Q: The target is the flagellar secretion chaperone FliS from Chloroflexota.

Target sequence: MNPPPEDTGEAMQAAHQTYRKMQTETASPAELIGMLYDALLRNLQRAENGLTAHDIEPAHHALMRAQDIVLELISSLDVRAGGEAGDLARQMSPLYEYMYRRLLDASLRKDKAPVAEVHALVIPLRQAWTVALEQLATQAASGGVREGYRA

Starting minibinder sequence: MSELERIRRAFDELLERVAPRYMGPELVRKLREVREAAERADTPEGEEEYRRKLREFLARQNEEIEERR

Predicted complex (target, then binder):
Amino acid sequence: MNPPPEDTGEAMQAAHQTYRKMQTETASPAELIGMLYDALLRNLQRAENGLTAHDIEPAHHALMRAQDIVLELISSLDVRAGGEAGDLARQMSPLYEYMYRRLLDASLRKDKAPVAEVHALVIPLRQAWTVALEQLATQAASGGVREGYRA
Amino acid sequence: MSELERIRRAFDELLERVAPRYMGPELVRKLREVREAAERADTPEGEEEYRRKLREFLARQNEEIEERR
């Protein structure tokens, strides 16, 4: 159905993998997720624009990239972890699954409504990760001061 | 507020303000049930309940998508 990922698809995959690996080695998990959300938002916008303009090839390409990014978000969840991190991962998992299926439906039916839906769902999540990154930077600047004070 | 707590609050706001505009009320209700079950999934019984609620949510999602066609 979809054209096979020829040179362009493989090059894009390789760039995405390199980008993620570099972020993993040098960025916090929150920064990684924030960058995935930013890339997702860009591709959702491009897909909406393409579907609105009846520009099918760019819209399809953007939708496939958005789907890959949501799969990356799913794979980043440690649903077996204990504690708060595991709880959150298990809470986020069904939402990411929902988004993935909505994007798949948009791609199959060339319908921008599910794209707009996913776009609206991602915005508050991205905002929360932006605030988390700011909080993390503030704690790093004052690091160690709180260590040992709170049990 | 911890990183995780902030994300949890964003999820709460999403379920309250955004999801109802797009997801049907039953799908939102089932997603909320999965979220609650996830908080109790630190025992084998809690994990089973979480998986059951997750299956119900995914089944309802399929029904909602089919009905929107």

A: All structures and effects on binding here are computed estimates, untested by experiment.

Q: Are the binder mutations S2N, R8M and L31V together expected to increase affinity for FliS?

A: No, a large decrease is expected, with no reliable bound pose. In the starting binder, S2 makes no steady contact, R8 only grazes the target, and L31 in helix 2 rests on target P94. The shorter valine may lose that contact, though its effect cannot be separated from the others.

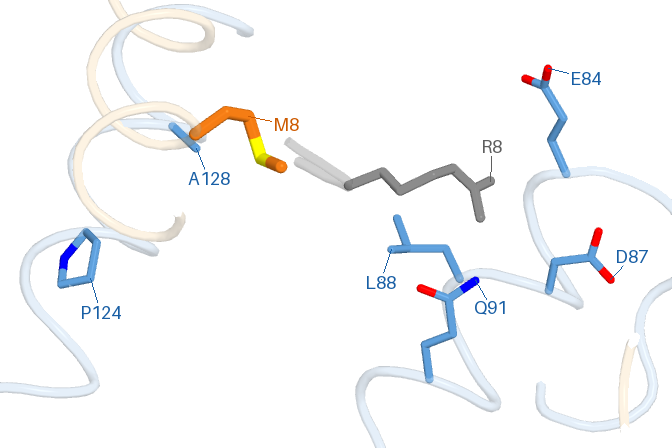
R8M overlaid on the starting pose, with the old side chain gray, the new one orange, and target residues including E84, D87, L88 and Q91 blue. Only one of the repeated predictions is pictured each time, with dashes for its possible hydrogen bonds; the discussion ignores those that don't recur across predictions.

Q: Would the I7A, M23F, R35Y and R68L variant hurt the binder's grip?

A: Yes, it is predicted to weaken binding greatly, leaving the pose uncertain. Binder I7 normally lies against target L88, A128 and W129, where alanine probably leaves a gap. Replacing the arginines also gives up R35's hydrogen bond to target Q91 and R68's salt bridge to target E117.

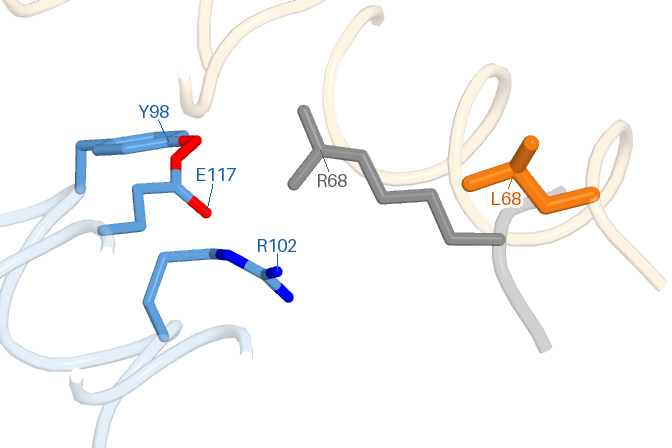
R68L overlaid on the starting pose near target Y98, R102 and E117.

Q: Is binding diminished with E3D, L4M, R6K and L54F?

A: Yes, predicted binding is much diminished, and no clear complex emerges. Even conservative mutations change reach: lysine may miss the hydrogen bond from binder R6 to target Q135. Phenylalanine might also crowd target P94, where binder L54 sits.

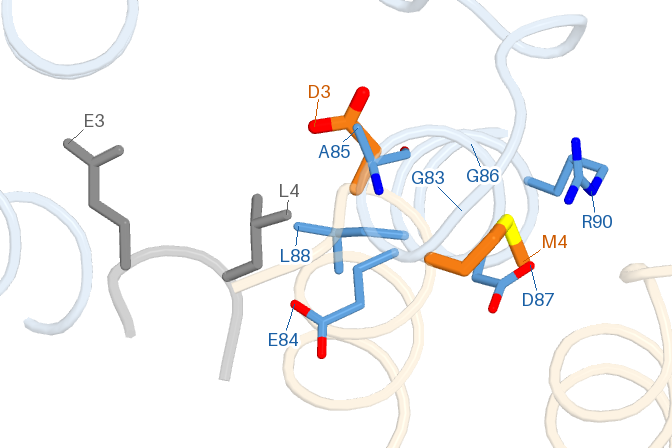
L4M and E3D overlaid on the starting pose near target E84, A85 and L88.

Q: What do I7K, Y22V and Y50H do to the interaction?

A: They loosen it sharply in the prediction, which cannot place the binder reliably. I7K brings a charge to the hydrophobic patch at target L88 and W129, a likely penalty. The other mutations shorten tyrosines that meet target E117 and A120 (binder Y22) and target R90 (binder Y50).

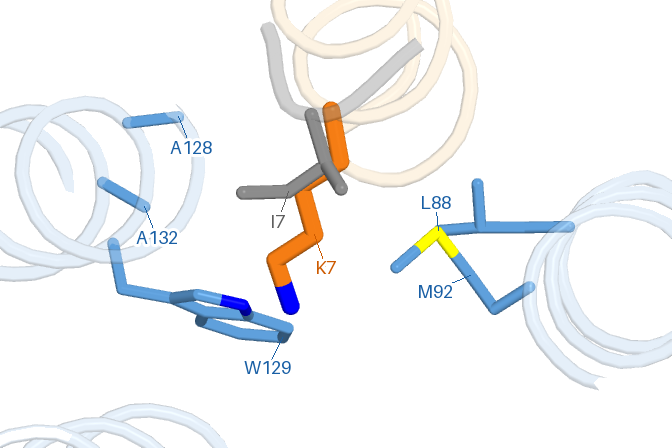
I7K overlaid on the starting pose near target L88, A128 and W129.

Q: Do S2T, R6H, I7Y and A38Y leave binding intact?

A: No, they are predicted to impair it severely, with no trustworthy pose. Crowding is plausible, since bulky tyrosines replace both binder I7, beside target W129, and the small binder A38, beside target R90.

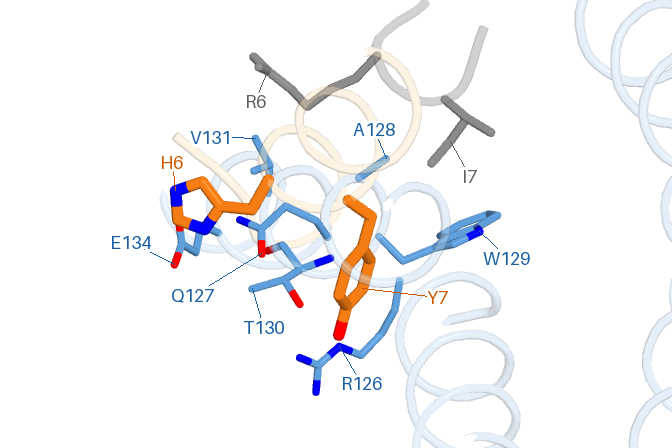
I7Y and R6H overlaid on the starting pose near target A128, W129 and V131.

Q: Should A10V, L54F and N62R raise affinity?

A: No, a steep drop is expected, and the bound arrangement is unclear. Binder N62 in helix 3 hydrogen-bonds to target R101, so arginine there could exchange an attraction for repulsion. The other two mutations add bulk near target P124 and P94.

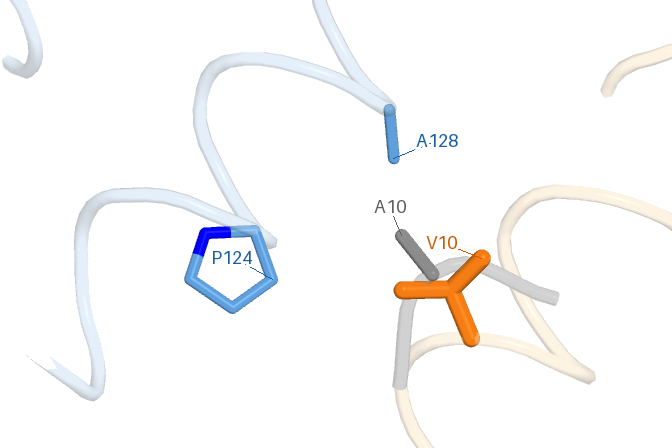
A10V beside target P124 and A128.

Q: Would L4I, I7V, L58A and R69A weaken the binder's hold?

A: Yes, the modelled hold is far weaker, with no dependable pose. Three side chains shrink, probably reducing binder I7's packing on target L88 and W129 and binder L58's on target E97. Alanine also cannot replace binder R69's salt bridge to target D105.

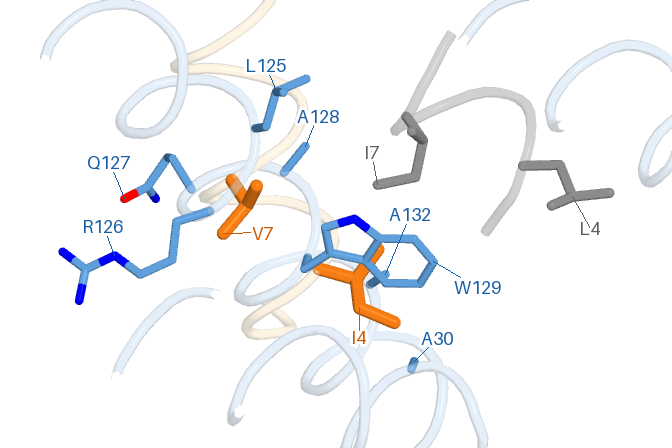
I7V and L4I overlaid on the starting pose near target L125, A128 and W129.

Q: Is binding reduced in the I7A, Y50F, Q61L and N62R variant?

A: Yes, it is predicted to fall greatly, and the pose is unresolved. Binder Y50 and Q61 hydrogen-bond to the target backbone at R90 and Y98, which phenylalanine and leucine side chains cannot do. I7A and N62R may add a gap and a charge conflict. The starting design remains the current lead.

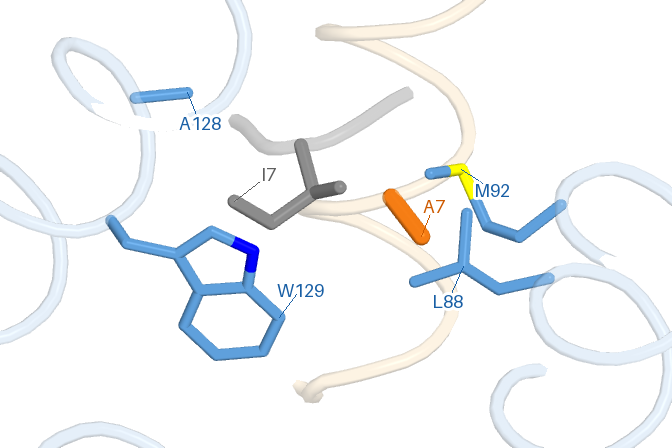
I7A overlaid on the starting pose near target L88, M92, A128 and W129.

Q: Say what L4F, I7L, L14I and N62D do to the interaction.

A: They are predicted to tighten it greatly, and this variant becomes the current lead. N62D turns the hydrogen bond with target R101 into a salt bridge. In binder helix 1, F4 offers a larger hydrophobic surface to the same target residues, E84, A85 and L88. Binder L7 keeps target L88 and W129 but loses A128, while binder I14 keeps target L121, P124 and L125 but loses L95.

Elsewhere, binder A10 and E13 gain contact with target P124, and binder R68 stops packing against target R102. The charge pairing and aromatic ring are plausible sources of the gain, but no mutation is tested alone. All four carry forward.

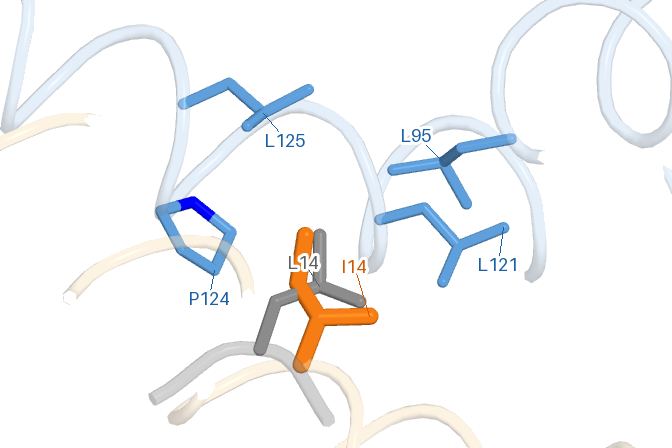
L14I among target L95, L121, P124 and L125.

Q: Does adding R6H, A10F, E39N and R69Y to that lead preserve binding?

A: No, predicted binding suffers badly, with no convincing complex. Binder A10 now sits against target P124 and L125, where phenylalanine may not fit. R69Y removes the charge that pairs with target D105, although it also removes a positive charge from beside target R101 and R109.

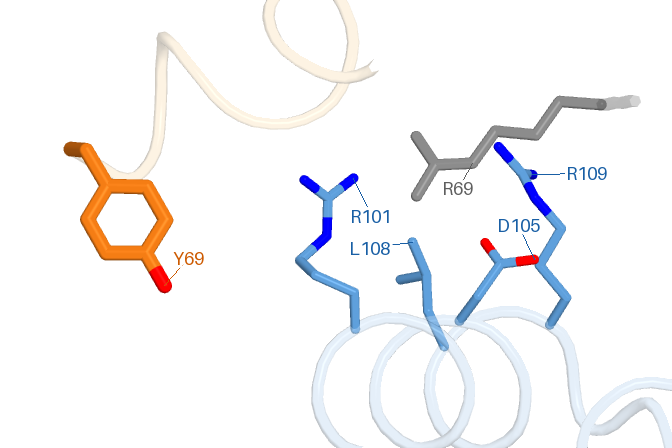
R69Y overlaid on the lead's pose near target R101, D105 and R109.

Q: Are S2K, E39K and R68N expected to increase affinity?

A: No, a large decrease is expected, though the binder still has a modelled pose. Binder R68's salt bridge to target E117 disappears, and the new lysines only brush target Q135 and Q91. Packing shifts too: binder I14 and L58 gain target L95 and R101, while binder E13 and I65 lose target P124 and R101. These mixed changes do not clearly explain so large a drop.

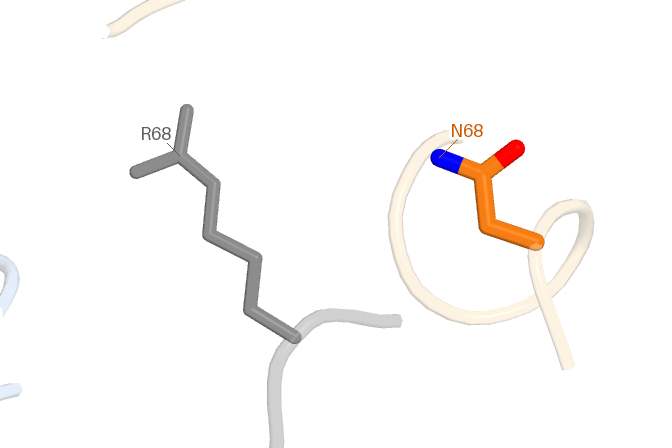
R68N, with the earlier binder overlaid on the new pose and no target residue near enough to draw.

Q: Would L7K, F57M, L58M and R68K hurt the grip?

A: Yes, they are predicted to weaken it drastically, leaving the binder's placement in doubt. Lysine again puts a charge at target L88 and W129. Binder F57 also gives up a ring that spans target P94 and Y98, a surface that flexible methionine may cover less well.

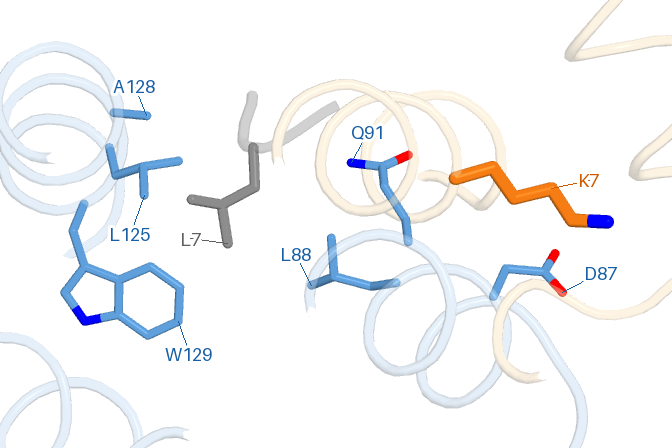
L7K overlaid on the lead's pose near target L88, A128 and W129.

Q: Is binding diminished with R8A, I14K and L31F?

A: Yes, computed binding is far weaker, without a reliable pose. Binder I14 nestles among target L121, P124 and L125, which offer no partner for lysine's charge, so burying it is probably costly. L31F may also crowd target P94.

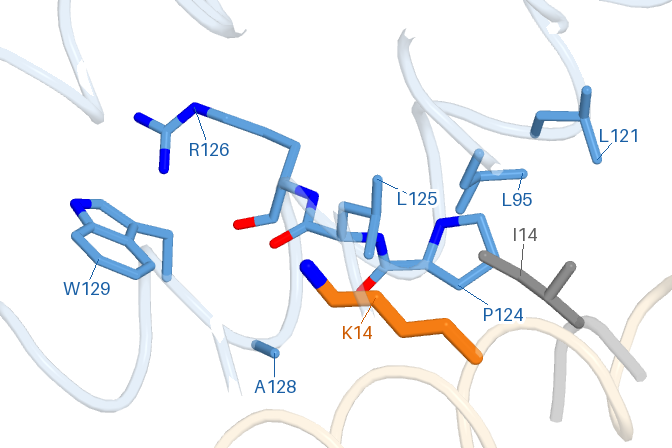
I14K overlaid on the lead's pose near target L95, L121, P124 and L125.

Q: How do R8T, A38D and Y50L affect the interaction?

A: They are expected to loosen it greatly, and no clear pose results. Binder A38 and Y50 both touch target R90 and form hydrogen bonds with it involving backbone atoms. Aspartate might seem a good partner for arginine, but this spot may need a small residue, and Y50L removes both a ring and a hydrogen-bonding hydroxyl.

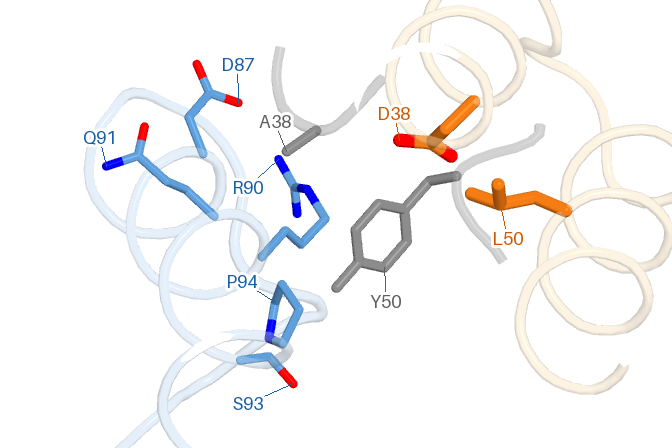
A38D and Y50L overlaid on the lead's pose near target D87, R90 and P94.

Q: Do E39R, R51I and R68L leave binding intact?

A: No, the prediction is a severe loss and an uncertain complex. R68L removes the salt bridge to target E117. However, binder E39 scarcely meets target D87, and binder R51 lies near the like-charged target R80, so the old contacts explain little of the loss.

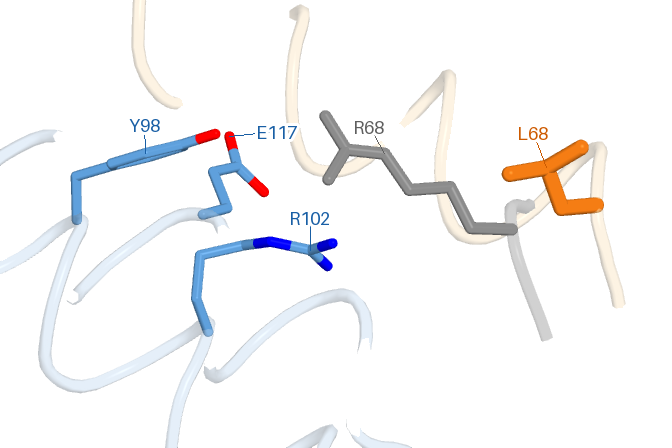
R68L beside target Y98, R102 and E117.

Q: Is higher affinity expected from Y22Q, L31F, R35Y and R69Y?

A: No, much lower affinity is expected, with no settled pose. The replaced residues touch separate target sites: E117 and A120, P94, Q91, and D105 and R109, respectively. Losing binder Y22's ring and R69's salt bridge could both contribute, but no single cause stands out.

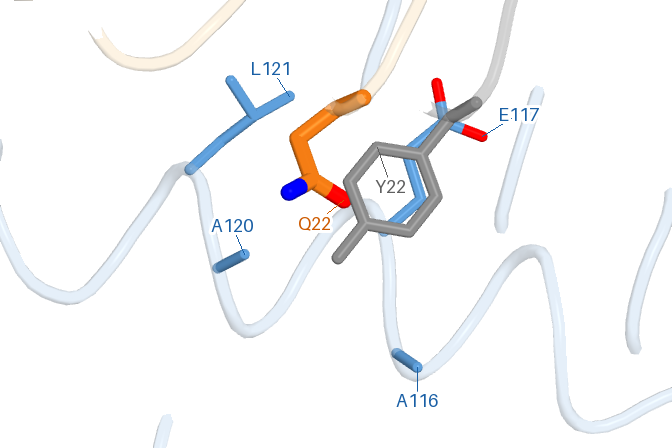
Y22Q beside target A116, E117, A120 and L121.

Q: Would I14L, G24S and L54K weaken the hold on FliS?

A: No, they are predicted to improve it, and all three enter the current lead. I14L restores the original leucine, which regains target L95 while keeping L121, P124 and L125. Binder K54 still rests on target P94, as leucine does, and adds a hydrogen bond to target S93 and a salt bridge to target E97. Lysine seems suited here because its carbon chain can pack while its charged tip reaches polar partners.

Binder loop position 24 makes no steady contact before or after. Elsewhere, binder L58 gains contacts with target E97 and R101, binder I65 loses target R101, and binder A10 and E13 lose target P124. Each mutation's share of the gain is unknown.

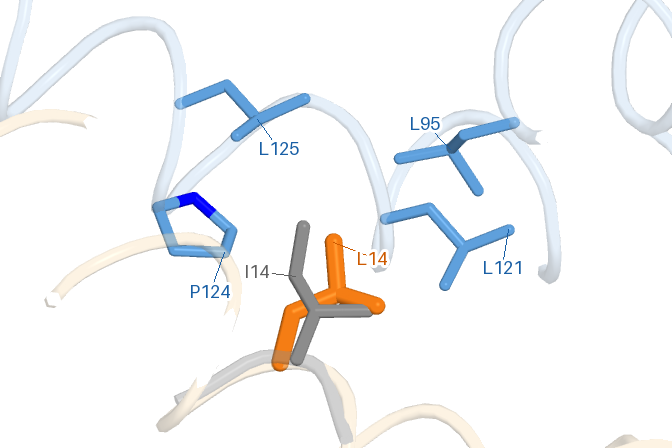
I14L among target L95, L121, P124 and L125.

Q: Is binding reduced when that lead takes L14V, A38L, Q61N and D62E?

A: Yes, predicted binding falls steeply, and the pose becomes unreliable. Each mutation keeps its chemical class, which suggests that size matters. Valine may underfill the patch at target L95 and L121, leucine may crowd target R90, and asparagine may fall short of target Y98's backbone. Glutamate keeps the charge facing target R101 but changes its reach.

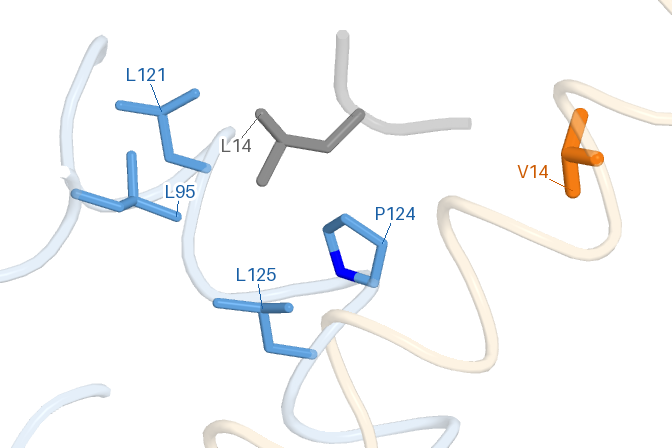
L14V overlaid on the lead's pose near target L95, L121, P124 and L125.

Q: What do E3M, L7E and F57M do to the interaction?

A: They are predicted to loosen it sharply, with no dependable complex. Binder L7 lies against target L88, A128 and W129, and a negative charge there appears no more welcome than a positive one. The variant also alters binder E3, beside target A132, and removes binder F57's ring from target P94 and Y98.

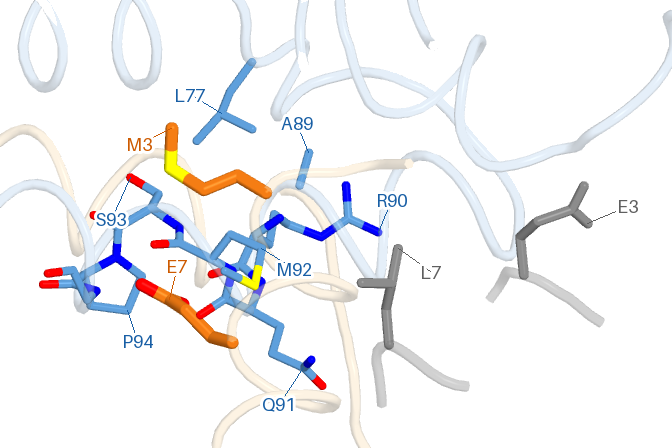
L7E and E3M overlaid on the lead's pose, with target residues including Q91, M92 and L95.

Q: Which design is best overall?

A: It is the lead carrying L4F, I7L, G24S, L54K and N62D, with position 14 back at leucine. Its predicted binding is far better than the starting design's, and its interface is modelled with confidence.

Final sequence: MSEFERLRRAFDELLERVAPRYMSPELVRKLREVREAAERADTPEGEEEYRRKKREFLARQDEEIEERR

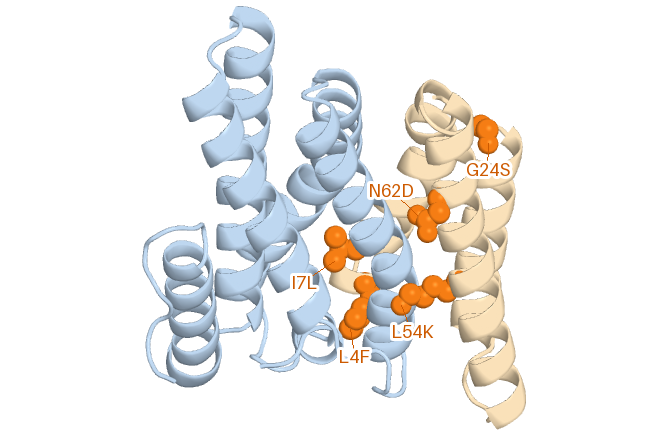
The final complex, with the target pale blue, the binder pale orange, and side chains that differ from the start as orange spheres.

Q: What does this target want from a binder?

A: Since the mutations come in groups, the preferences are inferences. The predictions favor a hydrophobic face on binder helix 1: F4 and L7 around target L88, F11 against target M92 and L95, and L14 and V18 around target L121. Leucine or isoleucine suits binder positions 7 and 14.

They also favor a small residue at binder position 38 and tyrosine at 50 beside target R90, with binder L31, V34 and aromatic F57 around target P94. Along binder helix 3, they favor polar partners of suitable length: K54 for target S93 and E97, Q61 for target Y98's backbone, and D62 for target R101.

The predictions argue against charged or smaller side chains at binder positions 7 and 14, added bulk at 10 and 38, phenylalanine at 54, arginine at 62, and replacing Y50 or F57. Every variant replacing binder R68 or R69 also fares poorly, so keeping them is the cautious choice, although their salt bridges are absent from the final model.